# Nanobody recognition of a bacterial cupin domain protein

The target was a bacterial cupin domain protein.

Target sequence: MKTARLDDMVKGWFIGNFDPSLAKTEDVEVAVKRYDRGDSEARHFHKIATEYTVVVQGRIRMNGVEYGAGDIIVMEPGEATDFECLENDSVNVVVKIPGARNDKYMGIARQE

Starting nanobody sequence: ELQLVESGGGLVQAGGSLTVSCAASGFLSDFLSTGWSRQAPGKERELVAAIYRDGDTNYADTVKGRFTISRDNAKNTLYLQMNSLKPEDTAMYYCAAMRPDEGGLGDSVKIYWGQGTQVTVSG

Structure prediction before any mutation:
Amino acid sequence: MKTARLDDMVKGWFIGNFDPSLAKTEDVEVAVKRYDRGDSEARHFHKIATEYTVVVQGRIRMNGVEYGAGDIIVMEPGEATDFECLENDSVNVVVKIPGARNDKYMGIARQE
Amino acid sequence: ELQLVESGGGLVQAGGSLTVSCAASGFLSDFLSTGWSRQAPGKERELVAAIYRDGDTNYADTVKGRFTISRDNAKNTLYLQMNSLKPEDTAMYYCAAMRPDEGGLGDSVKIYWGQGTQVTVSG
């Protein structure tokens, strides 16, 4: 049995091809991310990876739509996303399949 | 450290054309994404055009068909040709380049910004 603490991980990433990591793999990247109100990420897209975001607690906005606990958002390759945290202590699980490095591009929202 | 310097801004009449340029101190071909953002007073910064390492381009709907982004890798210069300009195109135009953050993890990126060049469309 192996244990670690989330606070020792870089930006919540604990599985993937990086250090520290509890399992070095290119098959997937997994994080638990904690945010406070007003935290944001600029619009971007991936060319390879599908990104799954599970809202565990709190509220967020992605592409103008608000989400709360229990919501799962799937962003496929080529879909541009942005992010804004709406409540303190919001927690997301983020899964990317595959774990593609250098796969984040400046995005413009595509209609349709 | 990459430095980006915009030029070519100015005053132009509605319906006119203008080219803005962005000179880079390093190789633009090494970046996954380069592009132009704009910010009008009281508004958020908006990415209006991007060109990617593979040569693909992308445009905001508000400028599509009127603006053309291009890159000269030999001169390390990014261009934005703006045609059929409208008063709502009035903004500070910023050059941007994005690459993987060398010290980061996962999909961390580093974005470089220029100082901006003012484009004012009258009429």
């Amino acid at each position: 049995m192996k244990t670690a603490r989330l606070d020792d991980m870089v930006k919540g990433w604990f599985i993937g091809n990086f250090d520290p990591s509890l399992a070095k793999t290119e098959d997937v990247e997994v994080a638990v991310k904690r945010y406070d109100r007003g935290d944001s990420e600029a619009r971007h897209f991936h060319k390879i990876a599908t990104e799954y975001t599970v809202v565990v607690q709190g509220r967020i906005r992605m592409n103008g739509v608000e989400y709360g606990a229990g919501d799962i958002i799937v962003m496929e390759p080529g879909e541009a996303t942005d992010f804004e945290c709406l409540e303190n202590d919001s927690v997301n699980v983020v899964v990317k399949i595959p774990g593609a490095r250098n796969d984040k591009y400046m995005g413009i929202a595509r209609q349709e | 450290e990459l430095q980006l310097v915009e030029s070519g801004g100015g005053l132009v009449q509605a319906g006119g054309s203008l080219t803005v340029s962005c000179a880079a101190s390093g190789f633009l071909s090494d970046f996954l994404s380069t592009g132009w953002s704009r910010q009008a007073p009281g508004k958020e910064r908006e990415l209006v055009a991007a060109i990617y390492r593979d040569g693909d381009t992308n445009y905001a709907d508000t400028v599509k068909g009127r603006f053309t982004i291009s890159r000269d890798n030999a001169k390390n210069t990014l261009y934005l040709q703006m045609n059929s300009l409208k008063p709502e195109d009035t903004a500070m135009y910023y050059c941007a380049a994005m690459r993987p953050d060398e010290g980061g993890l996962g999909d961390s990126v580093k974005i470089y910004w220029g100082q901006g060049t003012q484009v004012t469309v009258s009429g």

All structures and binding outcomes here were computed predictions of interface quality, with no experiment behind them.

## CDR1 and the target's Asn102 to Met106 segment

The first mutant, p.Leu32Trp/p.Tyr59Val (numbered sequentially along the chain), was expected to bind about as well as the starting nanobody. The start therefore remained the template, the best design so far and the basis of the next mutant. In CDR1, Leu32 had rested against target Asn102 and Tyr105, whereas the bulkier tryptophan found no lasting partner. Position 59 in CDR2 only grazed target Ile108 with either side chain.

The pose also shifted, bringing binder Phe31, Tyr52 and Met98 against target Asn102, Met106 and Lys104, respectively. Binder Pro100 left target Asn102, while binder Asp107 lost its packing against target Lys104 and moved away from the like charge of target Glu51. These gains and losses may have cancelled out.

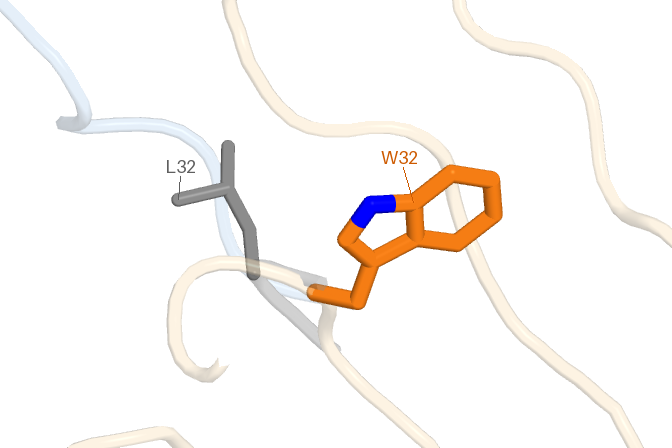
The p.Leu32Trp site with the old binder laid onto the new pose, the old side chain gray and the new one orange; target residues, blue in other close-ups, are too distant to be drawn. These views use one predicted model apiece and draw its polar contacts as dashes; a bond that most other predictions lack is treated as absent in the text.

A much weaker binder was expected from p.Leu32Ile/p.Ser33Gly. In the template, Ser33 lay against target Met106 and hydrogen-bonded to its backbone, next to the packing supplied by Leu32. The mutant could not be placed reliably on the target. Glycine has no hydroxyl to offer, and isoleucine branches closer to the backbone than leucine, so either mutation could have disturbed this part of CDR1.

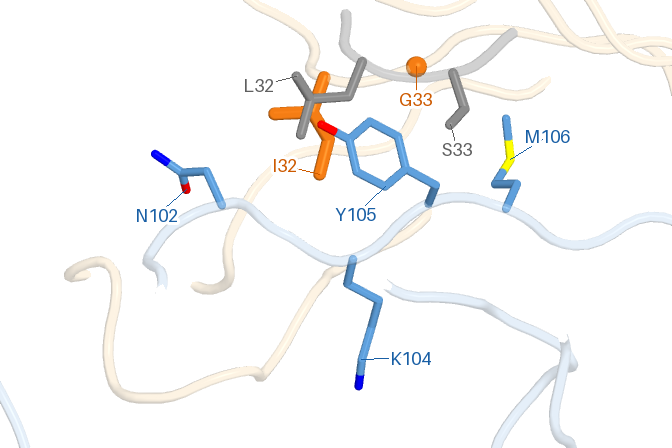
The p.Leu32Ile/p.Ser33Gly mutations with target Asn102, Lys104, Tyr105 and Met106.

The mutant p.Ser33Trp/p.Leu105Met was also expected to bind far more weakly. It put a large indole where serine had met the backbone of target Met106, and altered the CDR3 leucine that lay on target Val10 and Phe18. No dependable pose emerged. Crowding at position 33 was a plausible cause, although the pair did not separate the two effects.

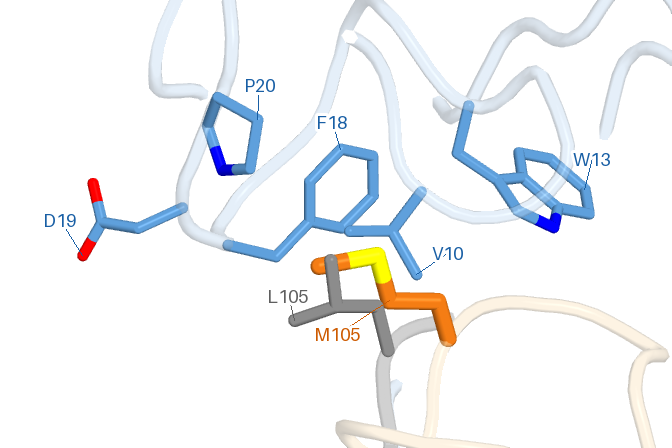
The p.Leu105Met mutation with target Val10, Trp13, Phe18, Asp19 and Pro20.

## CDR3 near the target's Trp13 and Lys96

With p.Gly106Phe, expected binding was essentially unchanged. This CDR3 glycine had only brushed target Phe18 and Glu29, whereas the new ring packed against both and against target Trp13. Binder Asp107 gained a hydrogen bond to Trp13, lost its packing against target Lys104 and was no longer close to target Glu51. The added aromatic contact brought no net benefit, perhaps because covering the Glu29 carboxylate with a nonpolar ring carried a cost of its own.

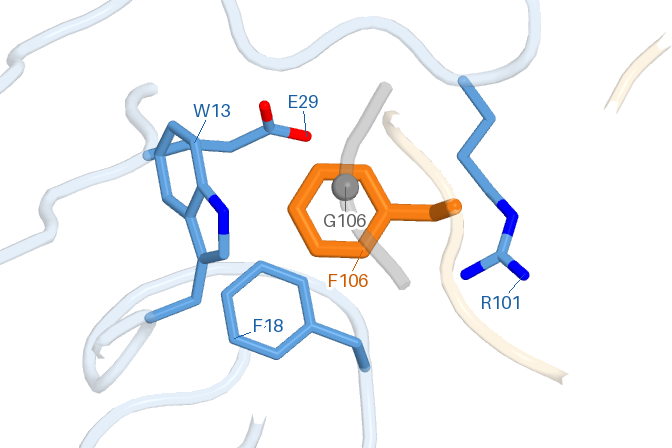
The p.Gly106Phe mutation with target Trp13, Phe18, Glu29 and Arg101.

Next along the loop, p.Asp107Glu gave a binder expected to be neither stronger nor weaker than the template. Aspartate had formed salt bridges with target Lys96 and Lys104 while lying near target Glu51. Glutamate kept the bridges, packed against target Trp13, His46 and Lys96, and hydrogen-bonded to His46, but it lay near the negative charge of target Glu29 as well as Glu51. This site of mixed charge seemed to accept either acid, with repulsion possibly offsetting the new contacts.

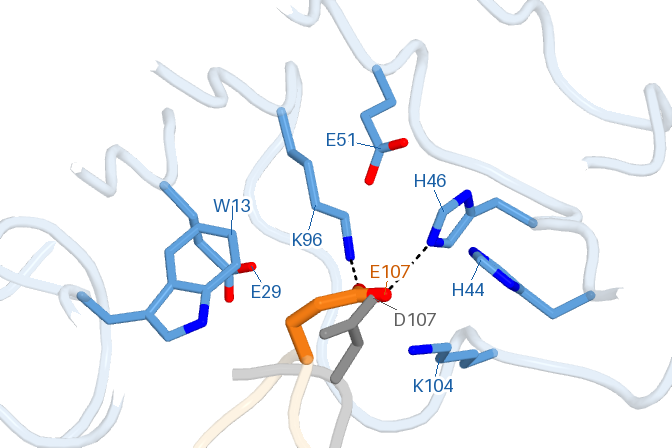
The p.Asp107Glu mutation with target Trp13, Glu29, His46, Glu51, Lys96 and Lys104.

## CDR2 and the other loops around the target's Tyr105 to Ile108

The pair p.Tyr52Phe/p.Gly106Gln was expected to make a weaker binder. Tyr52 in CDR2 had packed against target Phe45 and Tyr105 and hydrogen-bonded to the backbone of target Met106. Phenylalanine keeps the ring but lacks the hydroxyl, which suggested that the hydrogen bond mattered. However, the modelled complex was uncertain, and the glutamine introduced in CDR3 could also have been responsible.

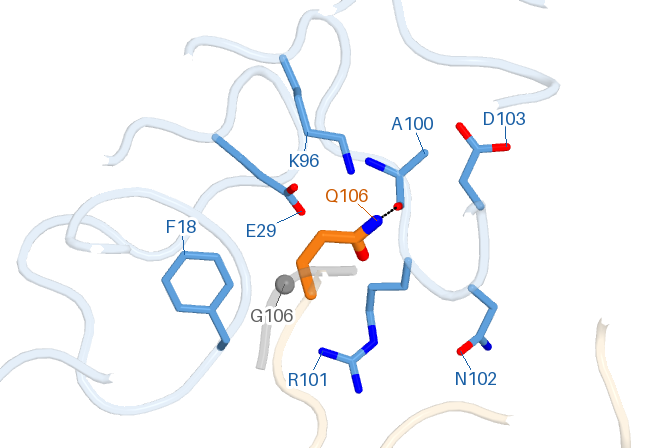
The p.Gly106Gln mutation with target Phe18, Glu29, Lys96 and Ala100 to Asp103.

On its own, p.Ala50Asp was expected to weaken binding greatly. The CDR2 alanine had made only glancing contact with target Ile108, and the mutant had no trustworthy pose. A carboxylate is costly to strip of water, so placing one beside this hydrophobic side chain was a likely source of the penalty. Even a position that made little contact could evidently be sensitive to substitution.

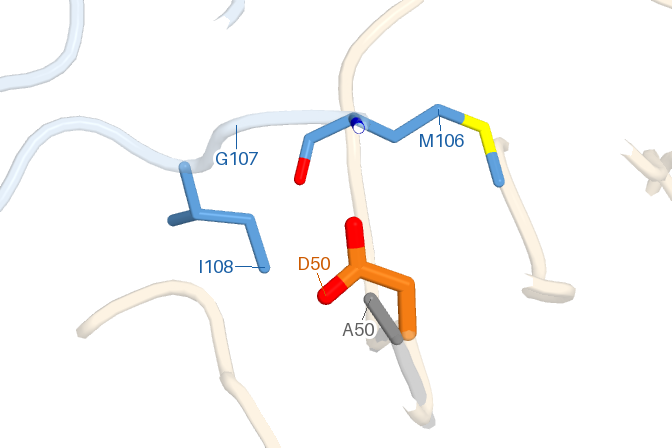
The p.Ala50Asp mutant laid onto the earlier design's pose, with target Met106, Gly107 and Ile108.

For p.Met98Phe/p.Leu105Asn, both in CDR3, the expectation was a binder on a par with the template. Phenylalanine covered target Tyr105 and Met106 as methionine had, consistent with a surface that accepted either hydrophobic group. Asparagine at binder position 105 kept contact with target Phe18 and exchanged target Val10 for Trp13. In this pairing, at least, the leucine was dispensable.

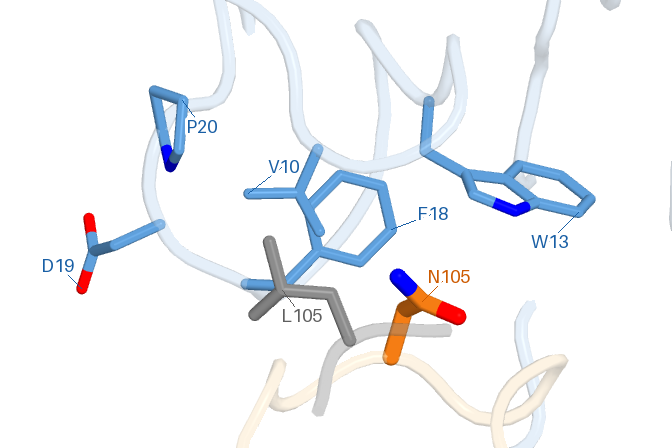
The p.Leu105Asn mutation with target Val10, Trp13, Phe18, Asp19 and Pro20.

The mutant p.Ser33Arg/p.Gly106His was expected to be a far weaker binder. Its position on the target was unresolved, so the new contacts could not be read. A long, charged arginine seemed ill suited to serine's close approach to target Met106. Binder position 106 had tolerated phenylalanine, which pointed towards the arginine without clearing the histidine.

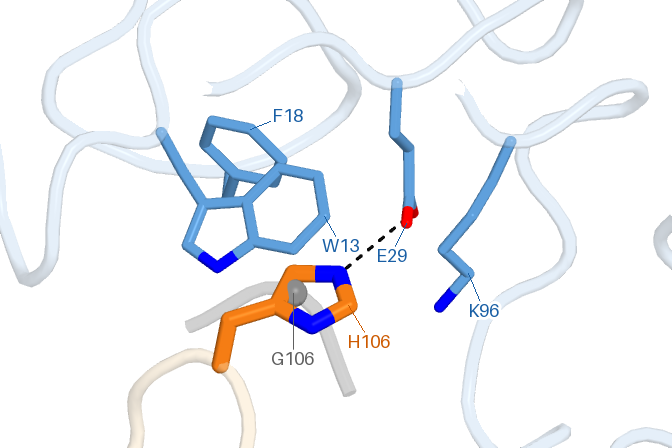
The p.Gly106His mutation with target Trp13, Phe18, Glu29 and Lys96.

The single mutation p.Ser33Met was expected to yield a weaker binder. Again no reliable complex was obtained, but this time the loss could be assigned to position 33 alone. Methionine is longer than serine and has no hydroxyl for the backbone of target Met106. Together with the paired mutants, this suggested a need for a small side chain able to form a hydrogen bond.

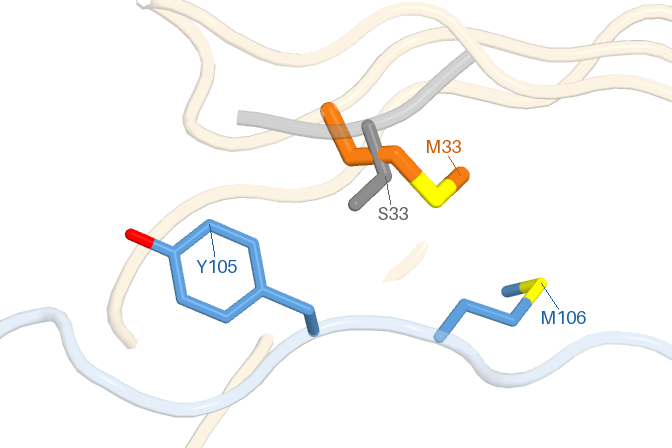
The p.Ser33Met mutation with target Tyr105 and Met106.

One residue earlier, p.Leu32Met left the expected strength of binding about where it was. Methionine lay against target Asn102 and Tyr105 just as leucine had. A flexible nonpolar side chain of similar volume apparently did the same job, in contrast to the effect of methionine at position 33.

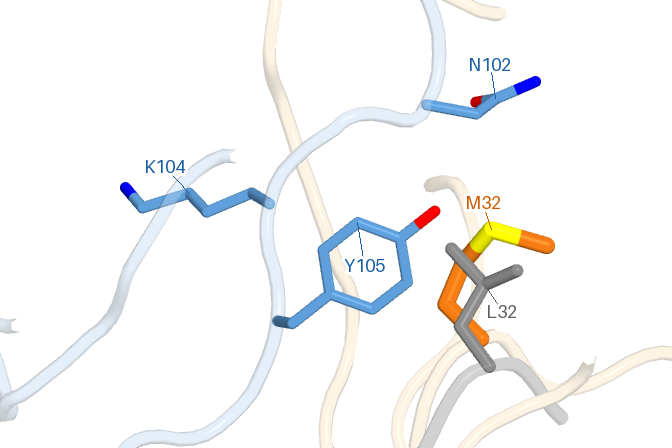
The p.Leu32Met mutation with target Asn102, Lys104 and Tyr105.

In CDR2, p.Asp54Trp/p.Asn58Trp produced what was expected to be a much weaker binder. Asp54 had formed a salt bridge with target Lys47, and Asn58 had rested on target Ile108. The mutations removed the acid and added bulky rings, and no credible binding mode was found. Lost charge pairing, crowding or both could have explained the result. The starting nanobody was still the template.

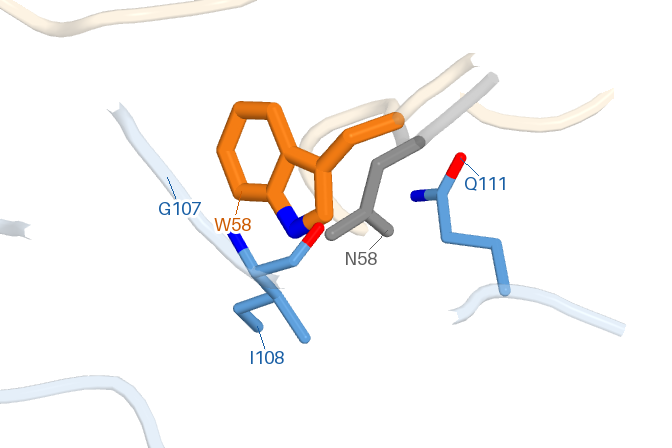
The p.Asn58Trp mutation with target Gly107, Ile108 and Gln111.

## The target's Val10 to Phe18 patch, Asn102 and Met106

The mutant p.Leu105Gly was expected to be a stronger binder and became the template. Leucine had packed against target Val10 and Phe18, whereas glycine only skimmed those residues and Trp13. The contacts did not explain the gain. One possibility was that glycine let CDR3 adopt a less strained backbone conformation than residues with a side chain allowed.

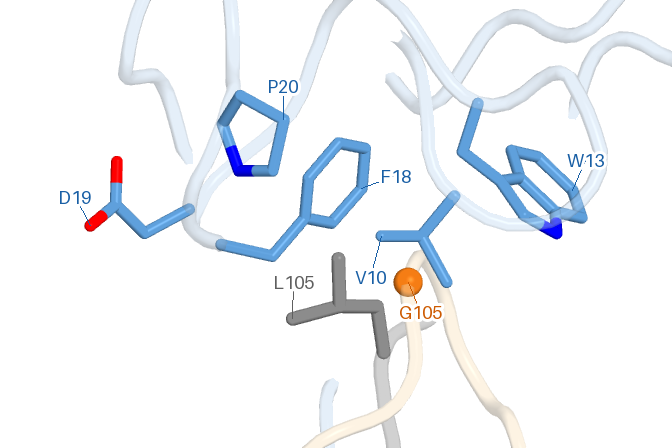
The p.Leu105Gly mutation with target Val10, Trp13, Phe18, Asp19 and Pro20.

Added to this template, p.Ser33Thr was expected to strengthen binding further, and it too was carried forward. Threonine preserved both the packing against target Met106 and the hydrogen bond to its backbone, and binder Trp113 in the framework now touched Met106 as well. Unlike glycine, tryptophan, arginine and methionine, threonine retained serine's hydroxyl. Its extra methyl group may have improved the fit or steadied that hydroxyl.

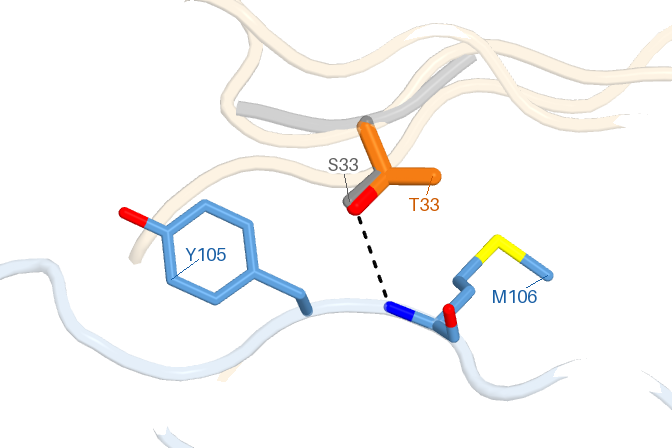
The p.Ser33Thr mutation with target Tyr105 and Met106.

From p.Pro100Met/p.Ser108Glu, both in CDR3, a stronger binder was again expected, and the pair joined the template. Met100 lay against target Asn102 as proline had. Ser108, hydrogen-bonded to target Lys11 in the starting design, had only marginal contact with it by this stage. Glutamate formed salt bridges with target Lys11 and Lys33, packed against target Lys11 and Trp13, and hydrogen-bonded to Trp13.

Nearby, binder Gly105 and Asp107 gained backbone hydrogen bonds with target Arg101 and Glu29, respectively, and Asp107 traded packing against target Lys104 for Trp13. An acid reaching both lysines offered the most direct explanation, although removing proline's constraint on the backbone might also have helped the loop settle.

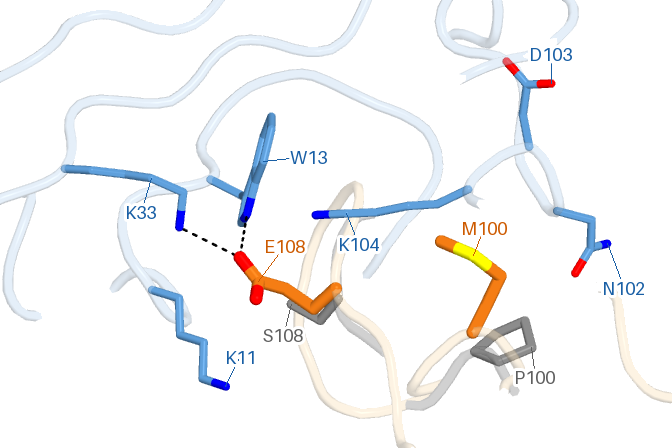
The p.Pro100Met/p.Ser108Glu mutations with target Lys11, Trp13, Lys33 and Asn102 to Lys104.

The mutation p.Glu108Asp was expected to give a weaker binder than this template and was not kept. Aspartate still touched target Lys11, but lost the salt bridges and the contacts with target Trp13. Binder Asp107 drew away from the like charge of target Glu29, losing its backbone hydrogen bond there and its packing against target His46. New packing of binder Met98 and Asp107 against target Lys104 did not compensate. Because the two acids differ only by a methylene group, reach appeared to matter at position 108, and charge alone was insufficient.

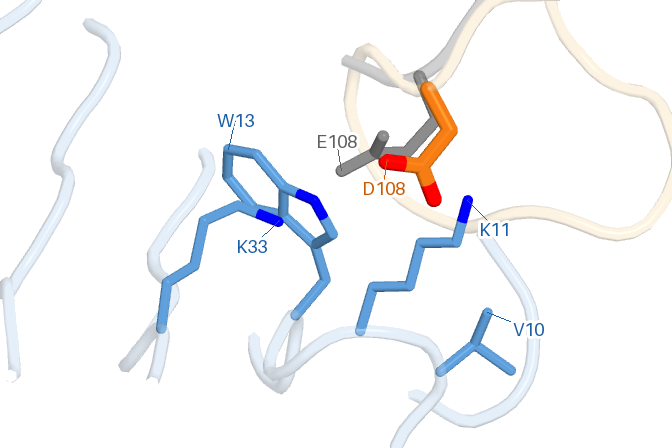
The p.Glu108Asp mutation with target Val10, Lys11, Trp13 and Lys33.

With p.Arg53His in CDR2, the nanobody was expected to bind much like the template, which stayed as it was. Arginine had scarcely reached target Asn102, and histidine made no persistent contact with the target. The position seemed peripheral to recognition.

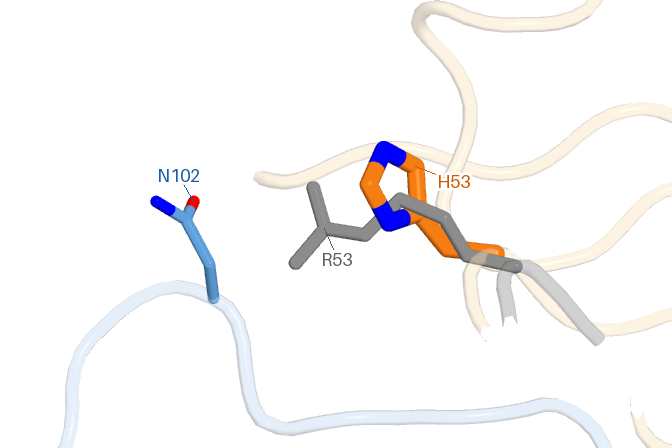
The p.Arg53His mutation with target Asn102.

## The interface as a whole

The best design carried p.Ser33Thr/p.Pro100Met/p.Leu105Gly/p.Ser108Glu. It was expected to be a much stronger binder than the starting nanobody, and its interface was predicted with confidence.

Final nanobody sequence: ELQLVESGGGLVQAGGSLTVSCAASGFLSDFLTTGWSRQAPGKERELVAAIYRDGDTNYADTVKGRFTISRDNAKNTLYLQMNSLKPEDTAMYYCAAMRMDEGGGGDEVKIYWGQGTQVTVSG

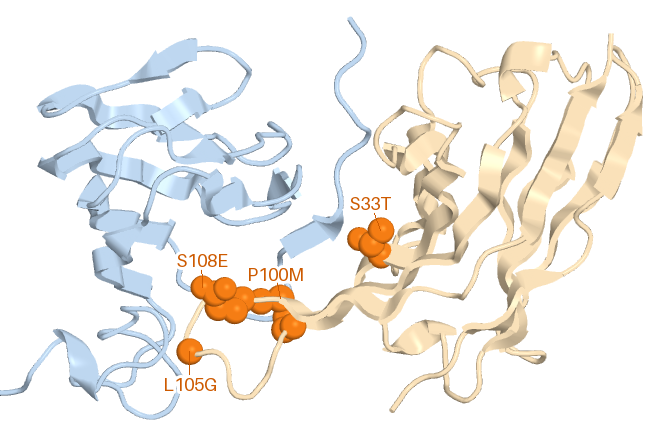
The whole final complex, with the target pale blue, the binder pale orange and the side chains that differ from the start as orange spheres.

The predictions favored a binder that enclosed target Tyr105 and Met106 with nonpolar groups while hydrogen-bonding to the Met106 backbone. Binder position 33 called for a small hydroxyl-bearing residue, with threonine preferred to serine. Tyrosine at 52 supplied both a ring and a hydrogen bond, although it was only replaced as part of a pair. Leucine or methionine served at 32, and methionine or, in a paired mutant, phenylalanine at 98. Binder Leu47, Ala96 and Trp113 completed the packing around Met106 but were never varied.

The target's lysines favored acidic partners of suitable length. These were aspartate or glutamate at binder position 107 for target Lys96 and Lys104, and glutamate at 108 for target Lys11 and Lys33. In the final model, binder Asp54 and Asp56 also paired with target Lys47. Elsewhere in CDR3, glycine was preferred at 105, and methionine at 100 accompanied Glu108 without being tested alone.

The predictions argued against a long side chain at binder position 33, aspartate at 50 and a shortened acid at 108. Less certainly, because the mutations came in pairs, they disfavored glycine at 33 and tryptophans at 54 and 58. More contact was not sufficient in itself: a ring at binder position 106 left predicted binding unchanged, whereas removing the side chain at 105 improved it.